Notebook: a minibinder against a bacterial endo-arabinase

The target is an endo-arabinase from bacteria, and the binder is a 68-residue minibinder.

Target sequence: MKLTVFTVIGLLIALTGYSQSIPDTTAIKQLLEKESTTFRNGDVKGHAECWKIQPYSRIVISTTDGKIIEVPPAIMINPPASMMGGGGTFTNSNYKISVMGNSAWLSHEEESVSKEGKKTYSIEFKMLEKINGDWKIVGMSIHAFNKQ
Starting binder sequence: MDFEEALELLEKRVKAKAEKSDDDGDIDAIYEEALKELKEREKVPEDIYDFLVFLFENGFFPDFGLSV

All structures here are modelled, and every statement about binding rests on a computed estimate of the interface, not on an experiment.

The first candidate carried one swap in a binder loop near the C-terminus, p.Pro62Asp. It was predicted to stabilize the complex relative to the starting design, and became the current lead. The start had no dependable modelled pose, so the old proline's contacts are unknown. The new Asp62 lightly touched the target's Gly86 and Lys115. A negative charge near that lysine may have helped.

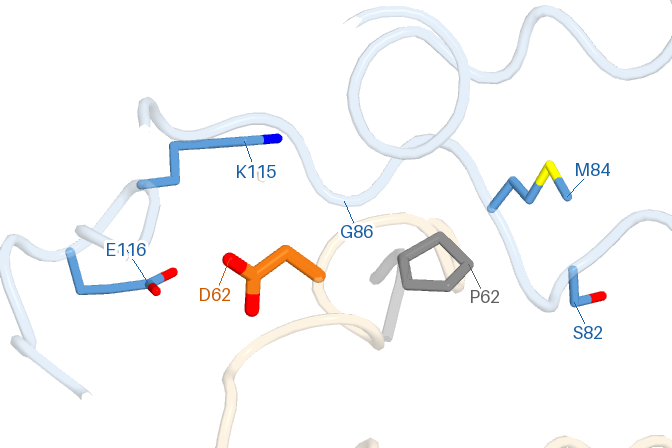
Close-up of p.Pro62Asp near target residues Ser82, Gly86 and Lys115, with the old side chain gray, the new one orange and the target's residues blue. Throughout, dashed lines are the polar contacts of just the one model drawn; the description keeps to bonds found in a majority of the models.

Next came p.Phe3Met/p.Val68Ile, one swap in the binder's first helix and one in its C-terminal loop. The pair was predicted to destabilize the complex, so the lead stayed as it was. In the lead, Phe3 packed against the target's Ile75, Pro80 and Met83, and Val68 lay against Lys115. The variant's own pose was too uncertain to read. Methionine's lack of an aromatic ring may have weakened the first contact, though the two swaps cannot be separated.

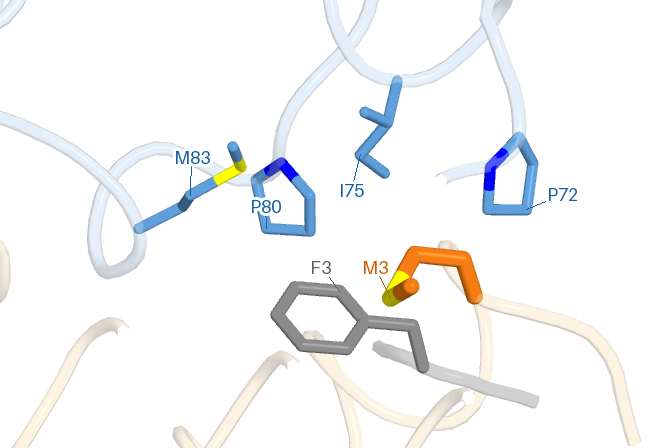
Close-up of p.Phe3Met beside target residues Pro72, Ile75, Pro80 and Met83.

The third helix was changed twice in p.Asp50Trp/p.Leu55Phe. This candidate, too, was predicted to destabilize the complex and was not kept. Asp50 had formed a salt bridge with the target's Lys67 while resting against Ile69, and Leu55 had made light contact with Phe39 and Met83. No reliable pose showed what replaced them. Tryptophan carries no charge, so loss of the salt bridge is a likely part of the cost.

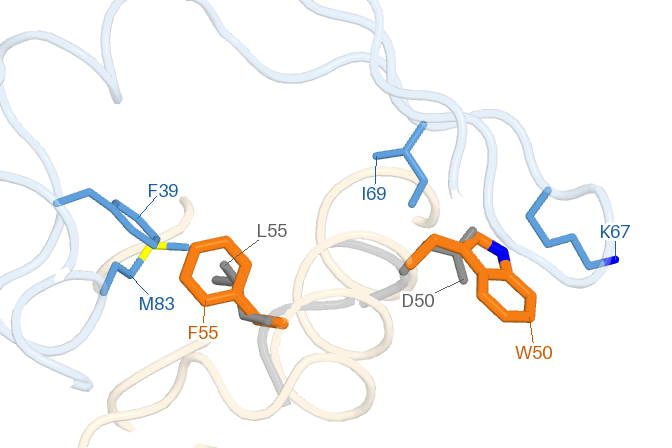
Close-up of p.Asp50Trp and p.Leu55Phe near target residues Phe39, Lys67, Ile69 and Met83.

Three swaps were then combined: p.Glu4Ile/p.Phe51Trp/p.Val68Arg. Together they were predicted to destabilize the complex strongly, and the lead stood. Before the change, Glu4 packed against the target's Pro80, Phe51 sat among Ile61, Ile69 and Val71, and Val68 met Lys115. The new contacts could not be modelled with confidence. Tryptophan is bulkier than phenylalanine and may not have fitted among those strand residues.

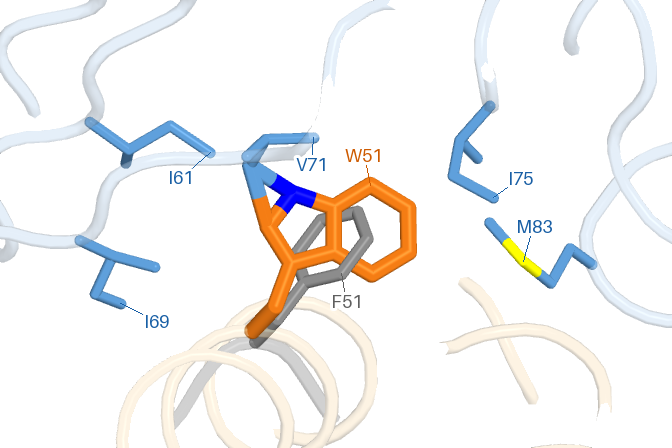
Close-up of p.Phe51Trp among target residues Ile61, Ile69, Val71, Ile75 and Met83.

Another triple followed, p.Glu4Lys/p.Leu7Phe/p.Asp47Asn, with two swaps in the first helix and one in the third. It was predicted to stabilize the complex, and all three were carried forward. Lys4 touched the target's Pro80 more lightly than Glu4 had. Phe7 kept leucine's neighbors: Pro80, Ser82 and Met83. Asp47 had only grazed Ile69, whereas the side chain of Asn47 hydrogen-bonded to the backbone of Glu70. A neutral amide may suit that spot better than an acid, since Glu70 is itself negative.

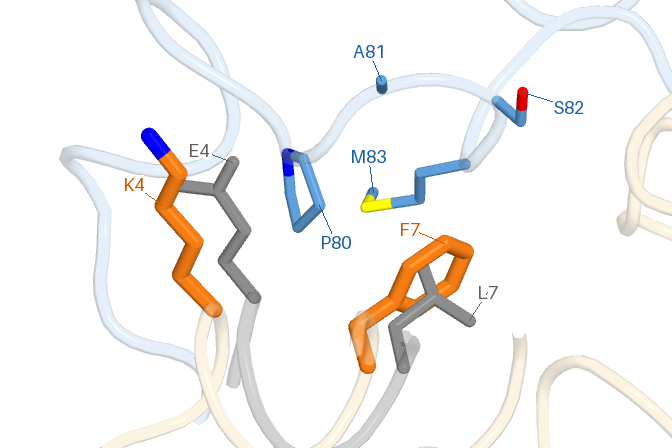
Close-up of p.Leu7Phe and p.Glu4Lys beside target residues Pro80, Ser82 and Met83.

The following candidate was p.Asn47Tyr/p.Val68Glu. It was predicted to destabilize the complex strongly, leaving the lead unchanged. Asn47 had been holding the backbone of the target's Glu70, while Val68 no longer had a lasting contact there. The variant gave no trustworthy pose. Tyrosine is larger and has no amide, which could have cost the hydrogen bond.

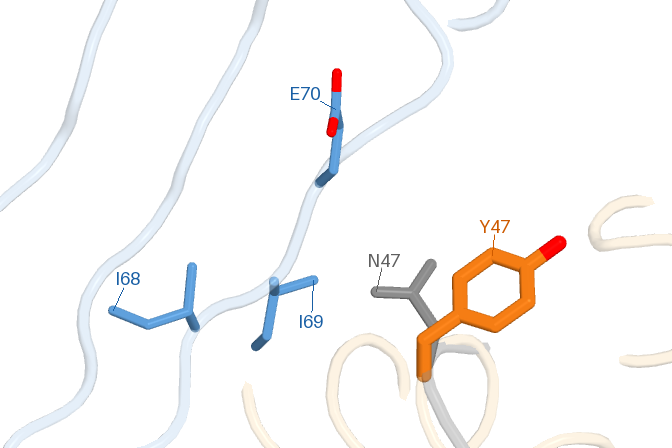
Close-up of p.Asn47Tyr, laid onto the earlier design's pose, near target residues Ile68, Ile69 and Glu70.

With p.Asp28Glu/p.Phe61Leu, one swap fell in the second helix and the other in the loop after the third. The pair was predicted to stabilize the complex and was adopted. Residue 28 had no lasting target contact in either form, and Leu61 brushed the target's Ser82 and Gly86 just as Phe61 had. Elsewhere, Phe3 moved from Ile75 and Pro80 to Pro72, and the backbones of Phe60 and the target's Gly86 became hydrogen-bonded. None of this clearly explains the gain.

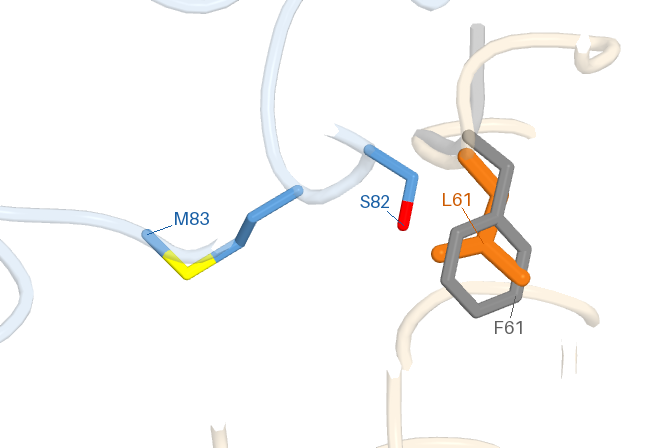
Close-up of p.Phe61Leu near target residues Ser82 and Met83.

The candidate p.Phe3Gly/p.Gly59Ser was next, and it was predicted to destabilize the complex strongly. The lead was retained. Phe3 had packed against the target's Pro72; Gly3 only grazed Pro72 and Ile75. Gly59 had lightly touched Gly86 and Ser114, contacts that Ser59 lost. The whole binder also settled into a different pose. Glycine has no side chain to bury, a plausible reason for the loss at position 3.

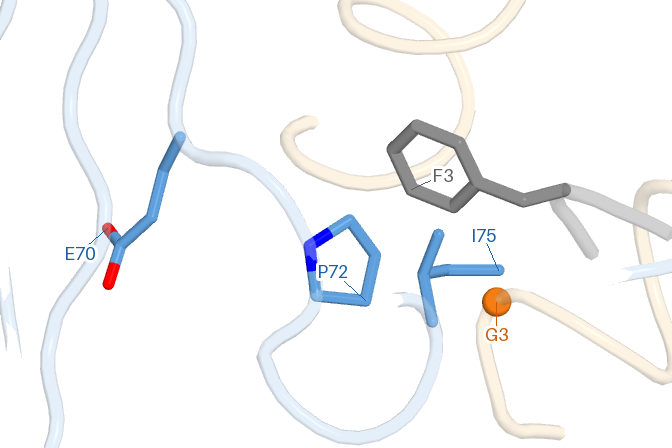
Close-up of p.Phe3Gly near target residues Glu70, Pro72 and Ile75.

A triple swap, p.Phe54Tyr/p.Leu61His/p.Phe64Gln, was predicted to destabilize the complex, and none of it was kept. Tyr54 still packed against the target's Ile61 and added Ile69. However, His61 lost its light contacts, Gln64 no longer packed against Ser82, and the backbone hydrogen bonds from Phe60 to Gly86 and from Asp62 to Ser82 disappeared. Replacing two hydrophobic loop residues with polar ones may have loosened the loop.

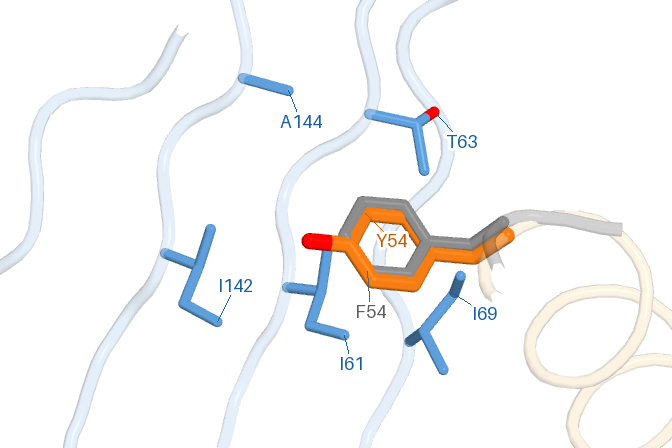
Close-up of p.Phe54Tyr near target residues Ile61, Ile69 and Ala144.

A single swap at the end of the third helix, p.Glu57Tyr, was likewise predicted to destabilize the complex, so glutamate stayed. The backbone of residue 57 kept its hydrogen bond to the target's Lys118, and the tyrosine ring packed against Lys118 and Thr120. More contact, then, did not mean a better prediction. Phe51 lost its hold on Met83, and the removal of a negative charge near Lys118 may also have counted.

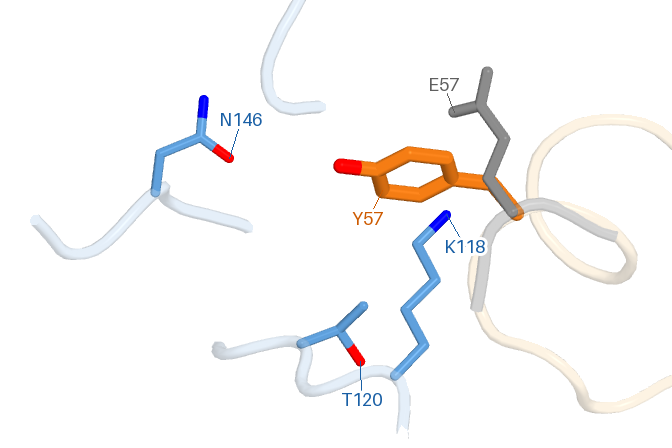
Close-up of p.Glu57Tyr beside target residues Lys118, Thr120 and Asn146.

For p.Phe3Tyr/p.Phe54Met, the prediction was again strong destabilization of the complex, and the lead held. The two phenylalanines had packed against the target's Pro72 and Ile61, respectively. No clear pose emerged for their replacements. Tyrosine's polar hydroxyl may be unwelcome at position 3, but the pair leaves the blame unassigned.

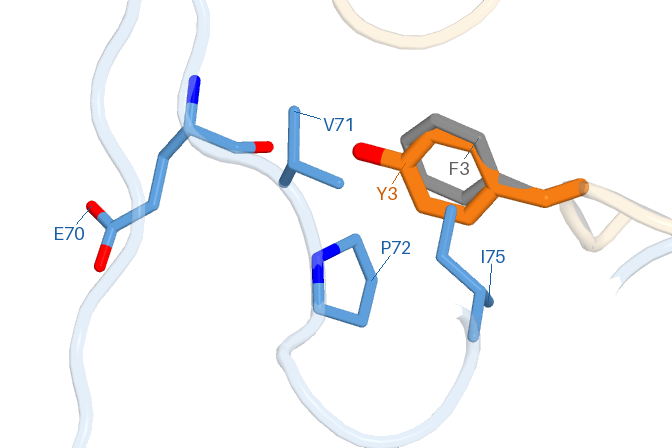
Close-up of p.Phe3Tyr, laid onto the earlier design's pose, near target residues Pro72 and Ile75.

Three phenylalanines changed at once in p.Phe3Leu/p.Phe7Leu/p.Phe51Ile. The candidate was predicted to destabilize the complex strongly and was dropped. Leu3 reached the target's Ile75 and Pro80, but Leu7 lost Met83. Ile51 kept only Val71, where Phe51 had also covered Ile61, Ile69, Ile75 and Met83. A salt bridge from Asp50 to Lys67 appeared, while Asn47 lost its bond to Glu70. Isoleucine is smaller than phenylalanine and probably fills less of that surface.

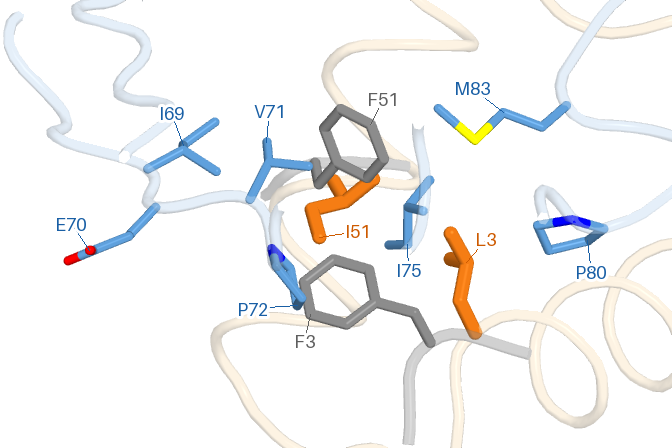
Close-up of p.Phe51Ile and p.Phe3Leu near target residues Ile69, Val71, Ile75, Pro80 and Met83.

Then p.Phe54Ile/p.Phe60Met was tried. It was predicted to destabilize the complex strongly, and both phenylalanines remained. Phe54 had packed against the target's Ile61, and Phe60 against Phe39, with its backbone bonded to that of Gly86. The variant's contacts could not be read. Isoleucine may be too small to replace the ring at position 54.

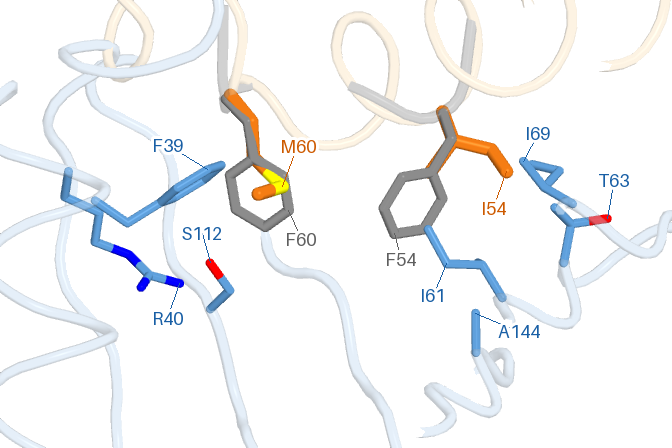
Close-up of p.Phe60Met and p.Phe54Ile, laid onto the earlier design's pose, near target residues Phe39, Ile61 and Ile69.

One residue changed in the next candidate, p.Glu11Lys in the first helix. It was predicted to destabilize the complex strongly, so Glu11 stayed. Glu11 had no lasting target contact, and Lys11 only brushed the target's Ser82. The loop's backbone bonds from Phe60 to Gly86 and from Asp62 to Ser82 were lost. The contacts do not show why reversing this charge should matter so much.

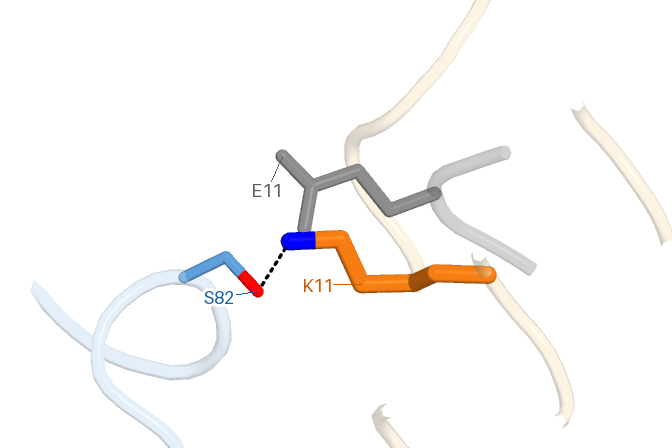
Close-up of p.Glu11Lys beside target residue Ser82.

The triple p.Phe7Met/p.Glu57Phe/p.Gly59Pro was predicted to destabilize the complex strongly and was set aside. In the lead, Phe7 packed against the target's Pro80 and Met83, the backbone of Glu57 bonded to Lys118, and Gly59 lightly touched Gly86 and Ser114. The new pose was unreliable. Proline is much stiffer than glycine and may have disturbed the turn out of the helix.

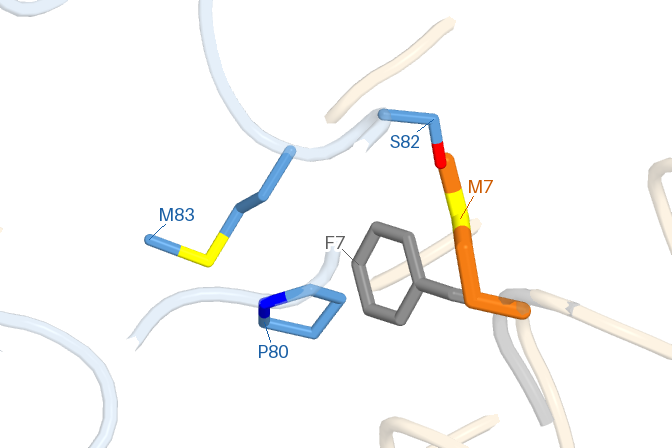
Close-up of p.Phe7Met, laid onto the earlier design's pose, near target residues Pro80, Ser82 and Met83.

In p.Phe3Ile/p.Phe60Leu/p.Asp62Pro, position 62 returned to its original proline. This candidate was predicted to stabilize the complex and became the current lead. Ile3 packed against the target's Ile75 instead of Pro72. Leu60 moved from Phe39 to Arg40 and kept its backbone bond to Gly86. Pro62 still packed against Ser82, without the backbone bond Asp62 had made. Lys4 and Glu11 gained hydrogen bonds to Asn78 and Ser82. Compact hydrophobic side chains seem to suit positions 3 and 60, though the swaps were not tested apart.

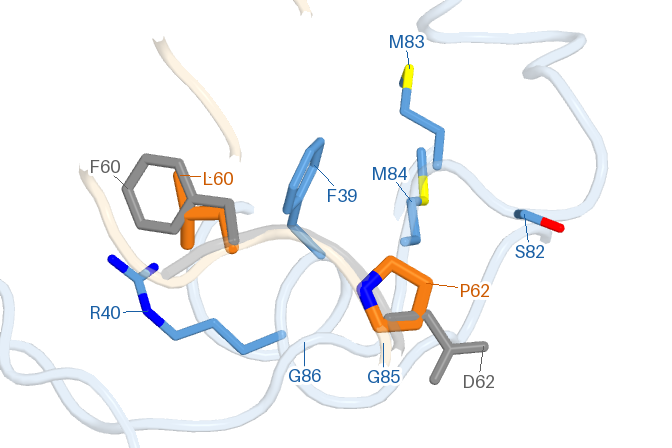
Close-up of p.Phe60Leu and p.Asp62Pro near target residues Phe39, Arg40, Ser82 and Gly86.

The candidate p.Ile27Lys/p.Asn58Arg was predicted to stabilize the complex, and both swaps were carried forward. Residue 27, in the second helix, had no lasting target contact before or after. Asn58 had hydrogen-bonded to the target's Thr120 and packed against it; Arg58 kept the packing, and its side chain bonded to the backbone of Tyr121. Lys4 lost its contacts with Asn78 and Pro80. Arginine's longer reach may have outweighed that loss.

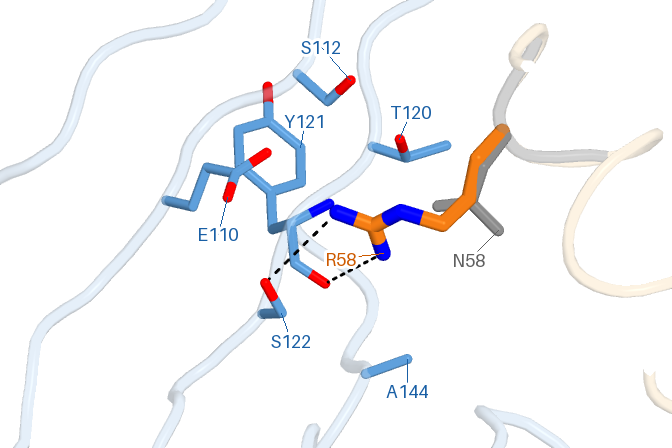
Close-up of p.Asn58Arg near target residues Thr120, Tyr121 and Ser122.

This last candidate was the best overall, with a large predicted gain over the start and a confidently modelled interface.

Final binder sequence: MDIKEAFELLEKRVKAKAEKSDDDGDKEAIYEEALKELKEREKVPENIYDFLVFLFERGLLPDFGLSV

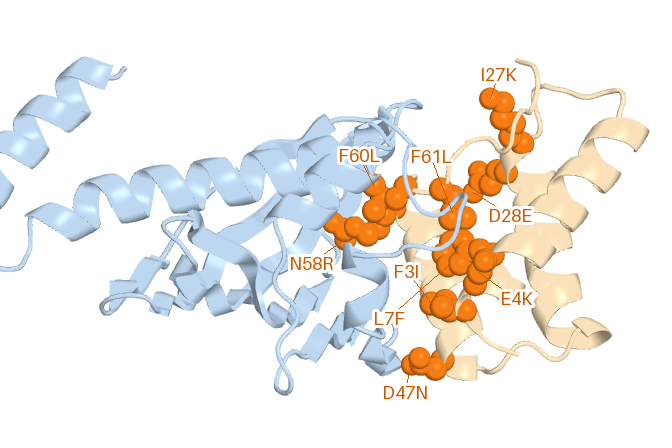
The whole final complex, with the target pale blue, the binder pale orange, and the side chains that differ from the start shown as orange spheres.

What the predictions favor is a hydrophobic core with polar contacts around it. Phe51 is its center, covering the target's Ile61, Ile69, Val71, Ile75 and Met83, with Phe54 on Ile61 and Phe7 on Pro80, Ser82 and Met83. Substitutes at 51 and 54, and smaller side chains at 7 after phenylalanine arrived, all lost, though always in company. Position 3 wants a hydrophobic side chain: phenylalanine served and isoleucine ended in the best design, while glycine and tyrosine fell in losing pairs.

Around that core, Asn47 suits the backbone of Glu70, Asp50 suits Lys67, and Arg58 suits the strand at Thr120 and Tyr121. In the loop, Leu60, Pro62 and Phe64 cover Phe39, Arg40 and Ser82, and Asp63 pairs with Lys115. Position 62 accepted either aspartate or proline in improving candidates.

The clearest warnings come from single swaps: keep Glu11 rather than lysine, and Glu57 rather than tyrosine, even though tyrosine adds contact. Less certainly, because other swaps came along, avoid replacing Gly59, putting polar residues at 61 and 64, or changing Val68.